# Side-chain swaps in a minibinder for acetoacetate decarboxylase

The target was acetoacetate decarboxylase from Streptosporangiales.

Target sequence: MGEEARPALMLKVIPPKLLVPYLSGRRTFISGYVYRAQDCDHLATPADYVAALDLGFTGSELTPEVPELYILRWRAHDVDTYTVPYGPLMGGDWHDRPPFTGTGFTSSREHVIPQFHTMPMPIPAGAEIVHLTAAGARPFAVFDGLTWRPAG

Starting binder sequence: MTDEQLYENLVIAVFNILHEYAFGITDDSQIVEIIRDKISNPEAKEEFKRIGRAFLALPRSEETDRWIARQAKYLPLDGPREKLERIVREVLKD

Folding the sequences together gives this model.
Amino acid sequence: MGEEARPALMLKVIPPKLLVPYLSGRRTFISGYVYRAQDCDHLATPADYVAALDLGFTGSELTPEVPELYILRWRAHDVDTYTVPYGPLMGGDWHDRPPFTGTGFTSSREHVIPQFHTMPMPIPAGAEIVHLTAAGARPFAVFDGLTWRPAG
Amino acid sequence: MTDEQLYENLVIAVFNILHEYAFGITDDSQIVEIIRDKISNPEAKEEFKRIGRAFLALPRSEETDRWIARQAKYLPLDGPREKLERIVREVLKD
């Protein structure tokens, strides 16, 4: 974390059921399993993200065929909130589902991506939601510190 | 496993479920049902029970209460320590 002079850019694919809670202001925090955007640079389409981050687990709203994803992106200014998730309570045995492996990495053999966990933290000003389709990623919304604003 | 690690693992696991799978749900019985579903694997269930019993046996401290409150900061919970204990006790009945 923070190998550059500026904070690392983090991302989390927003579960579809949580998008409206984020946009409406009912969900005011980021928590759970998160990734560095730099470790996801090779992912281009919704299917790439679902496969590489193992998001198509049982009970997930996501499949490789989803036409779109909304991805939350932010700078990790407070690195002390992040840990590497190790152990059975942090992994699939406890949750009975990938992508929670408890090893600090995703479970896909083709896409070994470092996995982090963050304590609940306020959504930082300047956080973005990106709309991703097969045609690419487009800015969707930017958090101004209080509300989500359309990006374009 | 240190006491701190025990608290961290259990608290993180329960509150991750609350943040991701039970968002907007405040009813203890509904939350317990969601947790039971997530630990339906026998090995996971046994580990939850072992850690849960150990957690409930530890003396309360301001440090652990503050740590739990940090996890619960963004949830509409009255008494997050007491709620966590109720939930764990109910799951242990399995």

All structures and binding changes here were computed, not measured, with each variant judged by how a structure prediction model scored its interface.

## 1. E20L/E43K

The binder's loop residue E20 formed salt bridges with target K12 and R27, while its E43, in helix 3, had no consistent partner on the target. The candidate scored far below the starting design, which remained the working design. The model could no longer place the binder reliably. Leucine cannot pair with positive charges, a likely cost, although the charge reversal at 43 may have contributed.

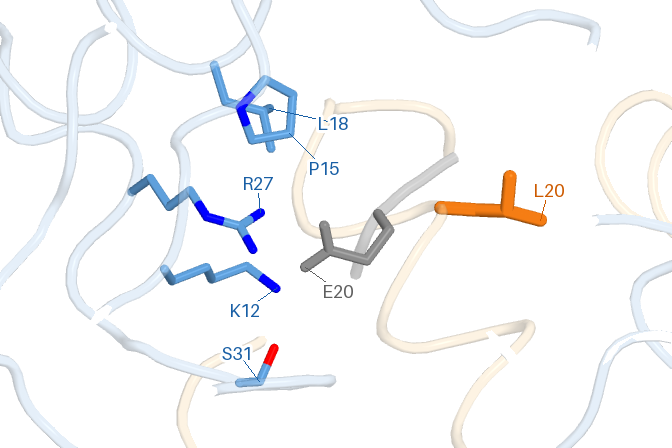
E20L is overlaid on the earlier pose near target K12 and R27, with the old side chain gray, the new one orange and target residues blue. Each close-up shows one of several predicted models, with close polar atoms joined by dashes; the text counts only contacts that most of the models share.

## 2. Y21M/F48Y

Binder Y21, in a loop, grazed target F57 and F100, and binder F48, in helix 3, rested against target W94. The pair ranked far worse and gave no dependable binding mode. Either the loss of the ring at 21 or the added hydroxyl at a nonpolar contact could have been responsible.

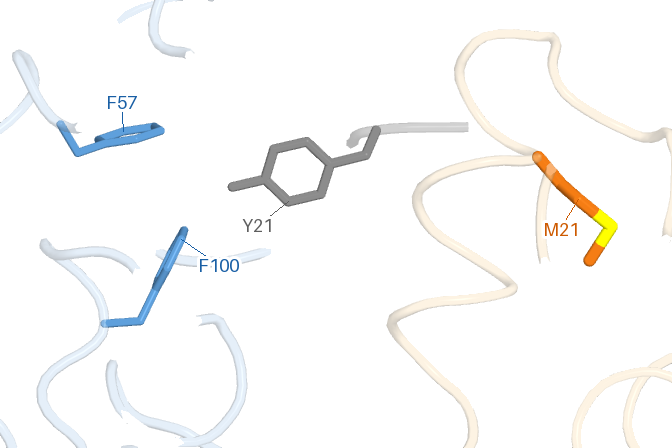
Y21M is shown on the earlier pose with target F57 and F100.

## 3. I12Q/F23Q

In binder helix 1, I12 lay against target M90 and H117. The binder's loop residue F23 nestled among target L18, P21, R27 and F29. These swaps were predicted to impair binding severely, and the pose became uncertain. Both put a polar amide where a hydrophobic side chain had been, probably weakening the packing at one or both sites.

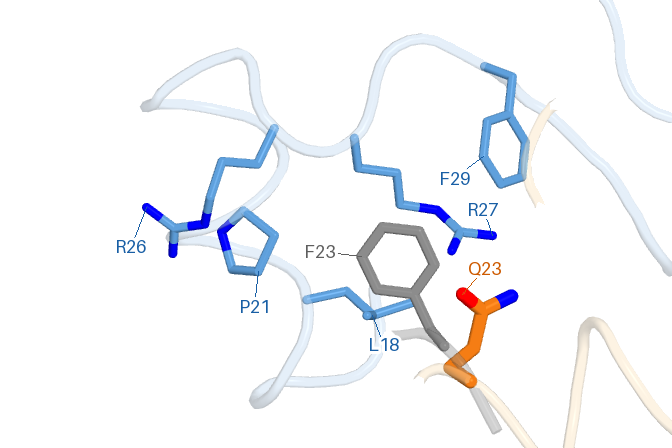
F23Q is shown with target L18, P21, R27 and F29.

## 4. E20M/F23L

This candidate changed the binder's salt-bridging E20 together with F23, whose ring met target L18, P21, R27 and F29. It was far inferior by the score, with no well-defined complex. Methionine offers no charge to target K12 and R27, and leucine lacks phenylalanine's broad, flat face. Either shortfall could have mattered.

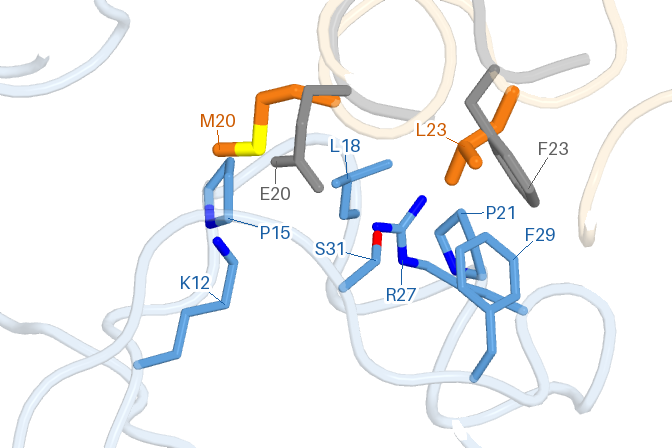
E20M and F23L are laid onto the earlier pose beside target K12, L18, P21, R27 and F29.

## 5. N41F

Binder N41, in the loop before helix 3, only brushed target D93. The swap came out far behind in the prediction and left the binder's position in doubt. So faint a contact does not explain the drop, though a bulky nonpolar ring may suit neither this loop nor a neighboring aspartate.

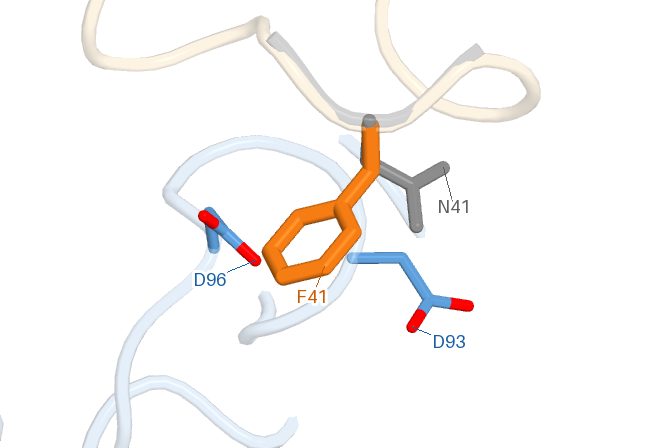
N41F is overlaid on the earlier pose near target D93 and D96.

## 6. Q71Y

Binder Q71, in helix 4, leaned on target M119. The candidate scored above the working design and replaced it. Y71 kept M119 and also reached target P120, although binder W67 lost its own contact with M119. The ring probably covered this nonpolar methionine and proline surface better than an amide could.

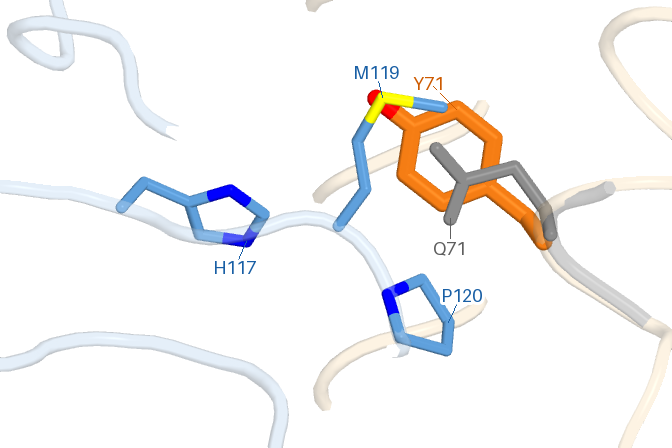
Q71Y is shown with target H117, M119 and P120.

## 7. I12F/R70M

Binder I12 sat against target M90 and H117, and binder R70, in helix 4, lay along target M119. Together the swaps ranked far worse, and no trustworthy pose emerged. Phenylalanine may have been the wrong shape for the space isoleucine filled, but its effect could not be separated from that of replacing the arginine.

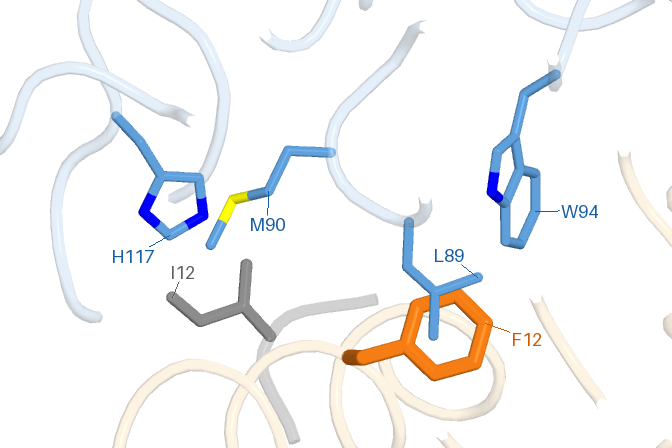
I12F is shown on the earlier pose among target L89, M90, W94 and H117.

## 8. L6R

Binder L6, early in helix 1, made no lasting contact with the target. Arginine there was predicted to impair binding greatly, and the model did not settle on a complex. The contacts offer no explanation. The leucine may have supported the binder's own fold.

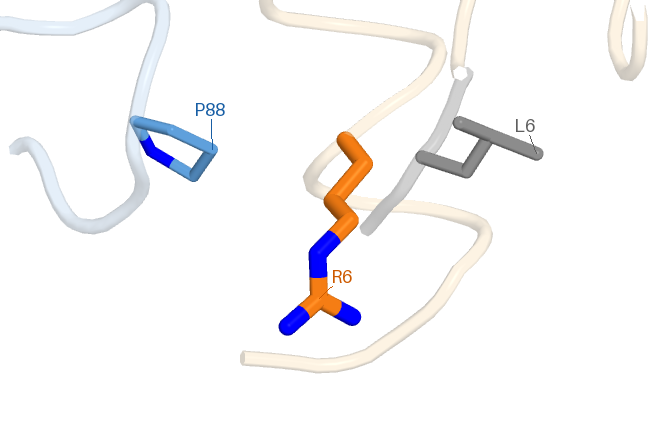
L6R is laid onto the earlier pose near target P88.

## 9. H19N/Y71M

At the end of binder helix 1, H19 made a backbone hydrogen bond with target R27, hydrogen-bonded to S31 and touched F29, S31 and P120. Binder Y71 covered target M119 and P120. The candidate came out ahead in the prediction, and both swaps entered the working design.

N19 retained the R27 bond and the F29 contact but gave up S31 and P120. M71 held target M119 and P120 and extended to H117. A flexible nonpolar chain may have followed this surface more closely than a rigid ring, though neither swap could be credited alone.

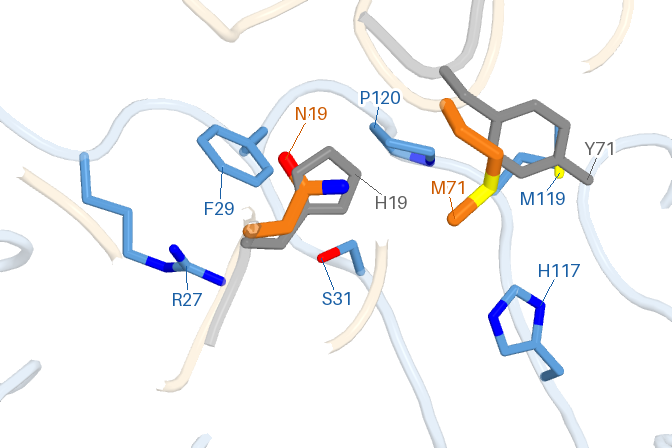
H19N and Y71M are shown with target R27, F29, S31, H117, M119 and P120.

## 10. A22L

Binder A22, in the loop after helix 1, made only glancing contact with target K17. With leucine, the design was far inferior by the score and could not be docked with confidence. The larger side chain may have crowded a loop whose neighboring residues fitted closely against the target.

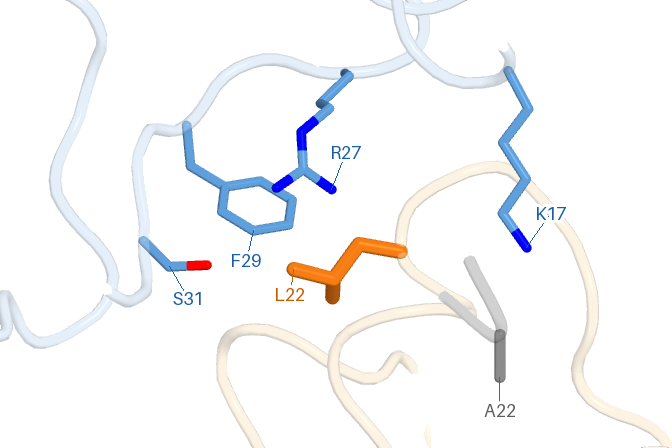
A22L is overlaid on the earlier pose with target K17, R27, F29 and S31.

## 11. N16T/Y21E

Binder N16, in helix 1, hydrogen-bonded to target H117. Binder Y21 now made a backbone hydrogen bond with target K17 and rested on F57. The pair was predicted to improve binding and was carried forward.

T16 preserved the bond to H117 and E21 the bond to K17, but the F57 contact disappeared, as did that between binder M71 and target H117. These contacts do not explain the gain, although a negative charge near K17 may have helped. The result did suggest that position 21 could do without a ring.

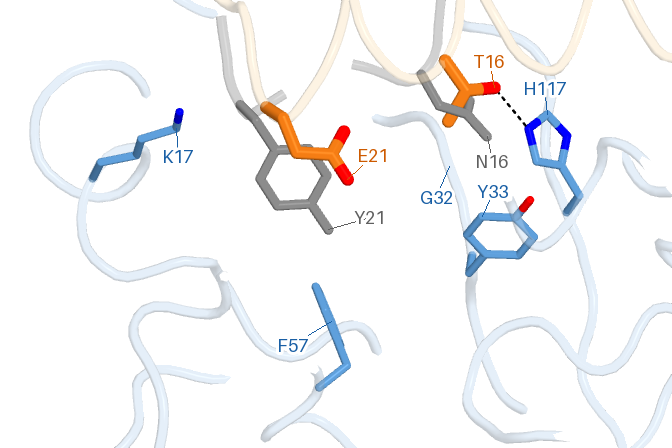
N16T and Y21E are shown with target K17, F57 and H117.

## 12. N19R/E20V

Binder N19 had its backbone bond with target R27 and touched F29. Binder E20 paired with target K12 and R27 and by now also hydrogen-bonded to S31. The candidate scored far below the working design, and its placement was unreliable. Removing an acid and adding a base beside two positive target residues probably turned attraction into repulsion.

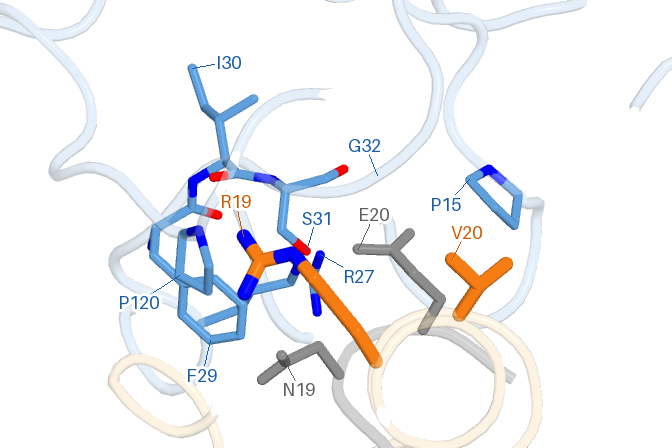
N19R and E20V are laid onto the earlier pose near target R27, F29 and S31.

## 13. N9Q/F23A

Binder N9, in helix 1, hydrogen-bonded to the backbone of target Y86, L89 and M90 and fitted against G87, L89 and M90. Binder F23 still occupied the patch formed by target L18, P21, R27 and F29. The candidate ranked far worse.

Q9 kept the bonds to Y86 and L89 but lost the bond to M90 and the packing against L89, which binder A13 also lost. A23 merely skimmed target L18 and R27. Glutamine was probably too long to reproduce asparagine's geometry, and alanine too small to fill the patch, though their shares of the decline were unknown.

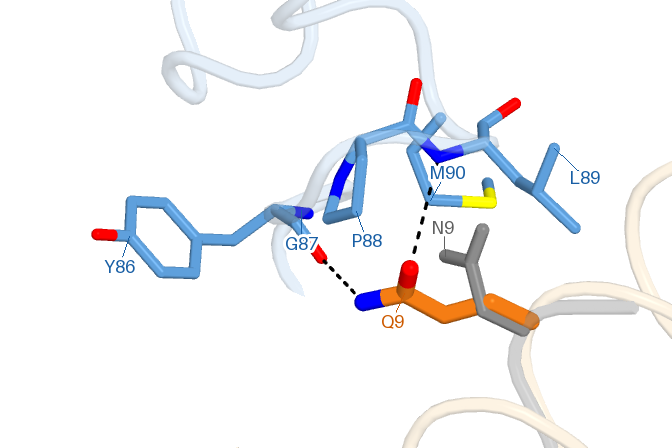
N9Q is shown with the target loop from Y86 to M90.

## 14. M1P/I12K

The binder's N-terminal M1 lay over target G87 and P88, and its I12 met target M90 and H117. These swaps came out far behind in the prediction, without a credible pose. Lysine brought a charge to a largely nonpolar contact, while proline lacked methionine's reach, so either could have done harm.

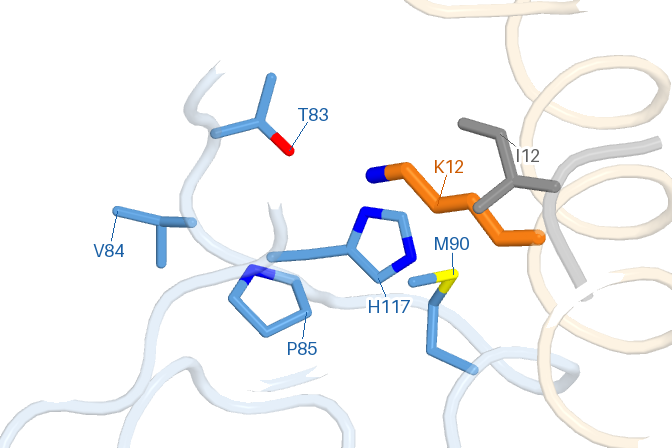
I12K is overlaid on the earlier pose near target M90 and H117.

## 15. M1P/N9Q

Both binder residues addressed the same target loop, M1 through G87 and P88, and N9 chiefly through the backbone of Y86, L89 and M90. The candidate was far inferior by the score, and the binding mode was unresolved. Changing both may have loosened the hold of helix 1 on that loop.

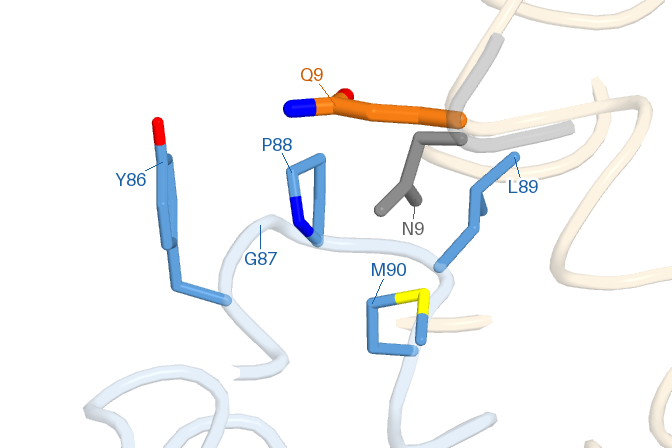
N9Q is shown on the earlier pose beside target Y86, G87, P88, L89 and M90.

## 16. M1P/F23A

Binder M1 touched target G87 and P88, while binder F23 engaged target L18, P21, R27 and F29. The swaps were predicted to impair binding sharply, and the model found no convincing arrangement. N9Q and F23A had retained a pose together, yet each lost it when paired with M1P. This hinted that the proline carried a cost, although it was never tried alone.

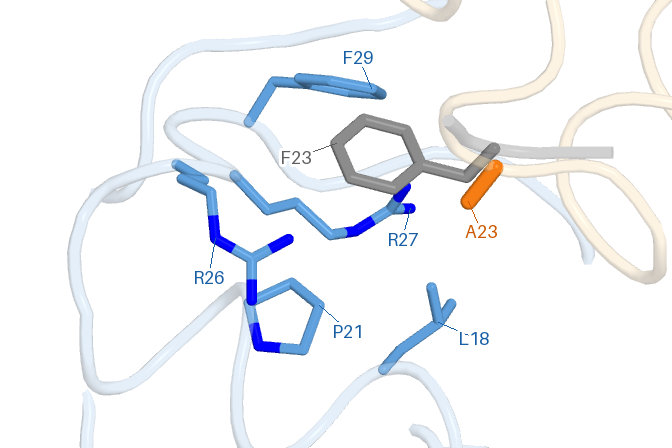
F23A is laid onto the earlier pose with target L18, P21, R27 and F29.

## The final design and what the target favors

The best design was candidate 11, which differed from the start by N16T/H19N/Y21E/Q71M. It ranked far better than the starting design and had a confidently predicted interface.

Final binder sequence: MTDEQLYENLVIAVFTILNEEAFGITDDSQIVEIIRDKISNPEAKEEFKRIGRAFLALPRSEETDRWIARMAKYLPLDGPREKLERIVREVLKD

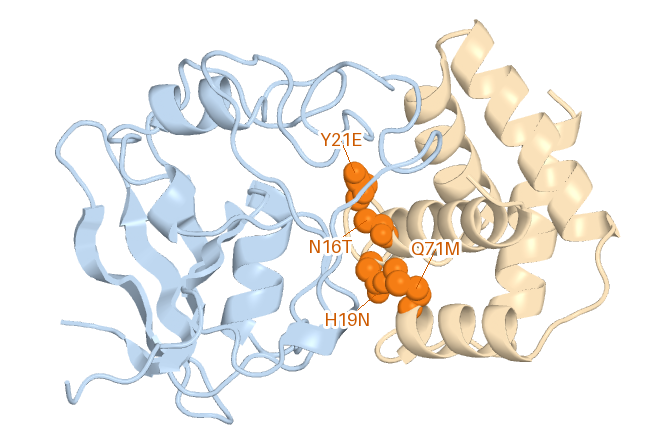
The final complex is shown with the target pale blue, the binder pale orange and the side chains that differ from the start as orange spheres.

The predictions favored an acid at binder position 20, facing target K12 and R27, and an aromatic ring at 23, against target L18, P21, R27 and F29. Along helix 1, they favored a short amide at 9 for the backbone of the target's Y86 to M90 loop, isoleucine at 12 against target M90 and H117, and a small hydrogen-bonding residue at 16 for H117. Binder N19 and E21 served through backbone bonds to target R27 and K17.

Nonpolar contacts completed the modelled interface. Binder L10, A13, F48 and I51 gathered around target L89, and binder M1 covered G87 and P88. Binder W67, R70, M71 and Y74 lined the target's M119 to P122 stretch, where position 71 appeared to prefer a sizable hydrophobic side chain to glutamine.

The predictions argued against removing the charge at binder position 20, replacing the ring at 23, altering I12 or putting proline at 1, though all these changes came paired with others. The single swaps L6R, A22L and N41F also warned against placing larger side chains at those binder positions, even though the original residues had little or no contact with the target.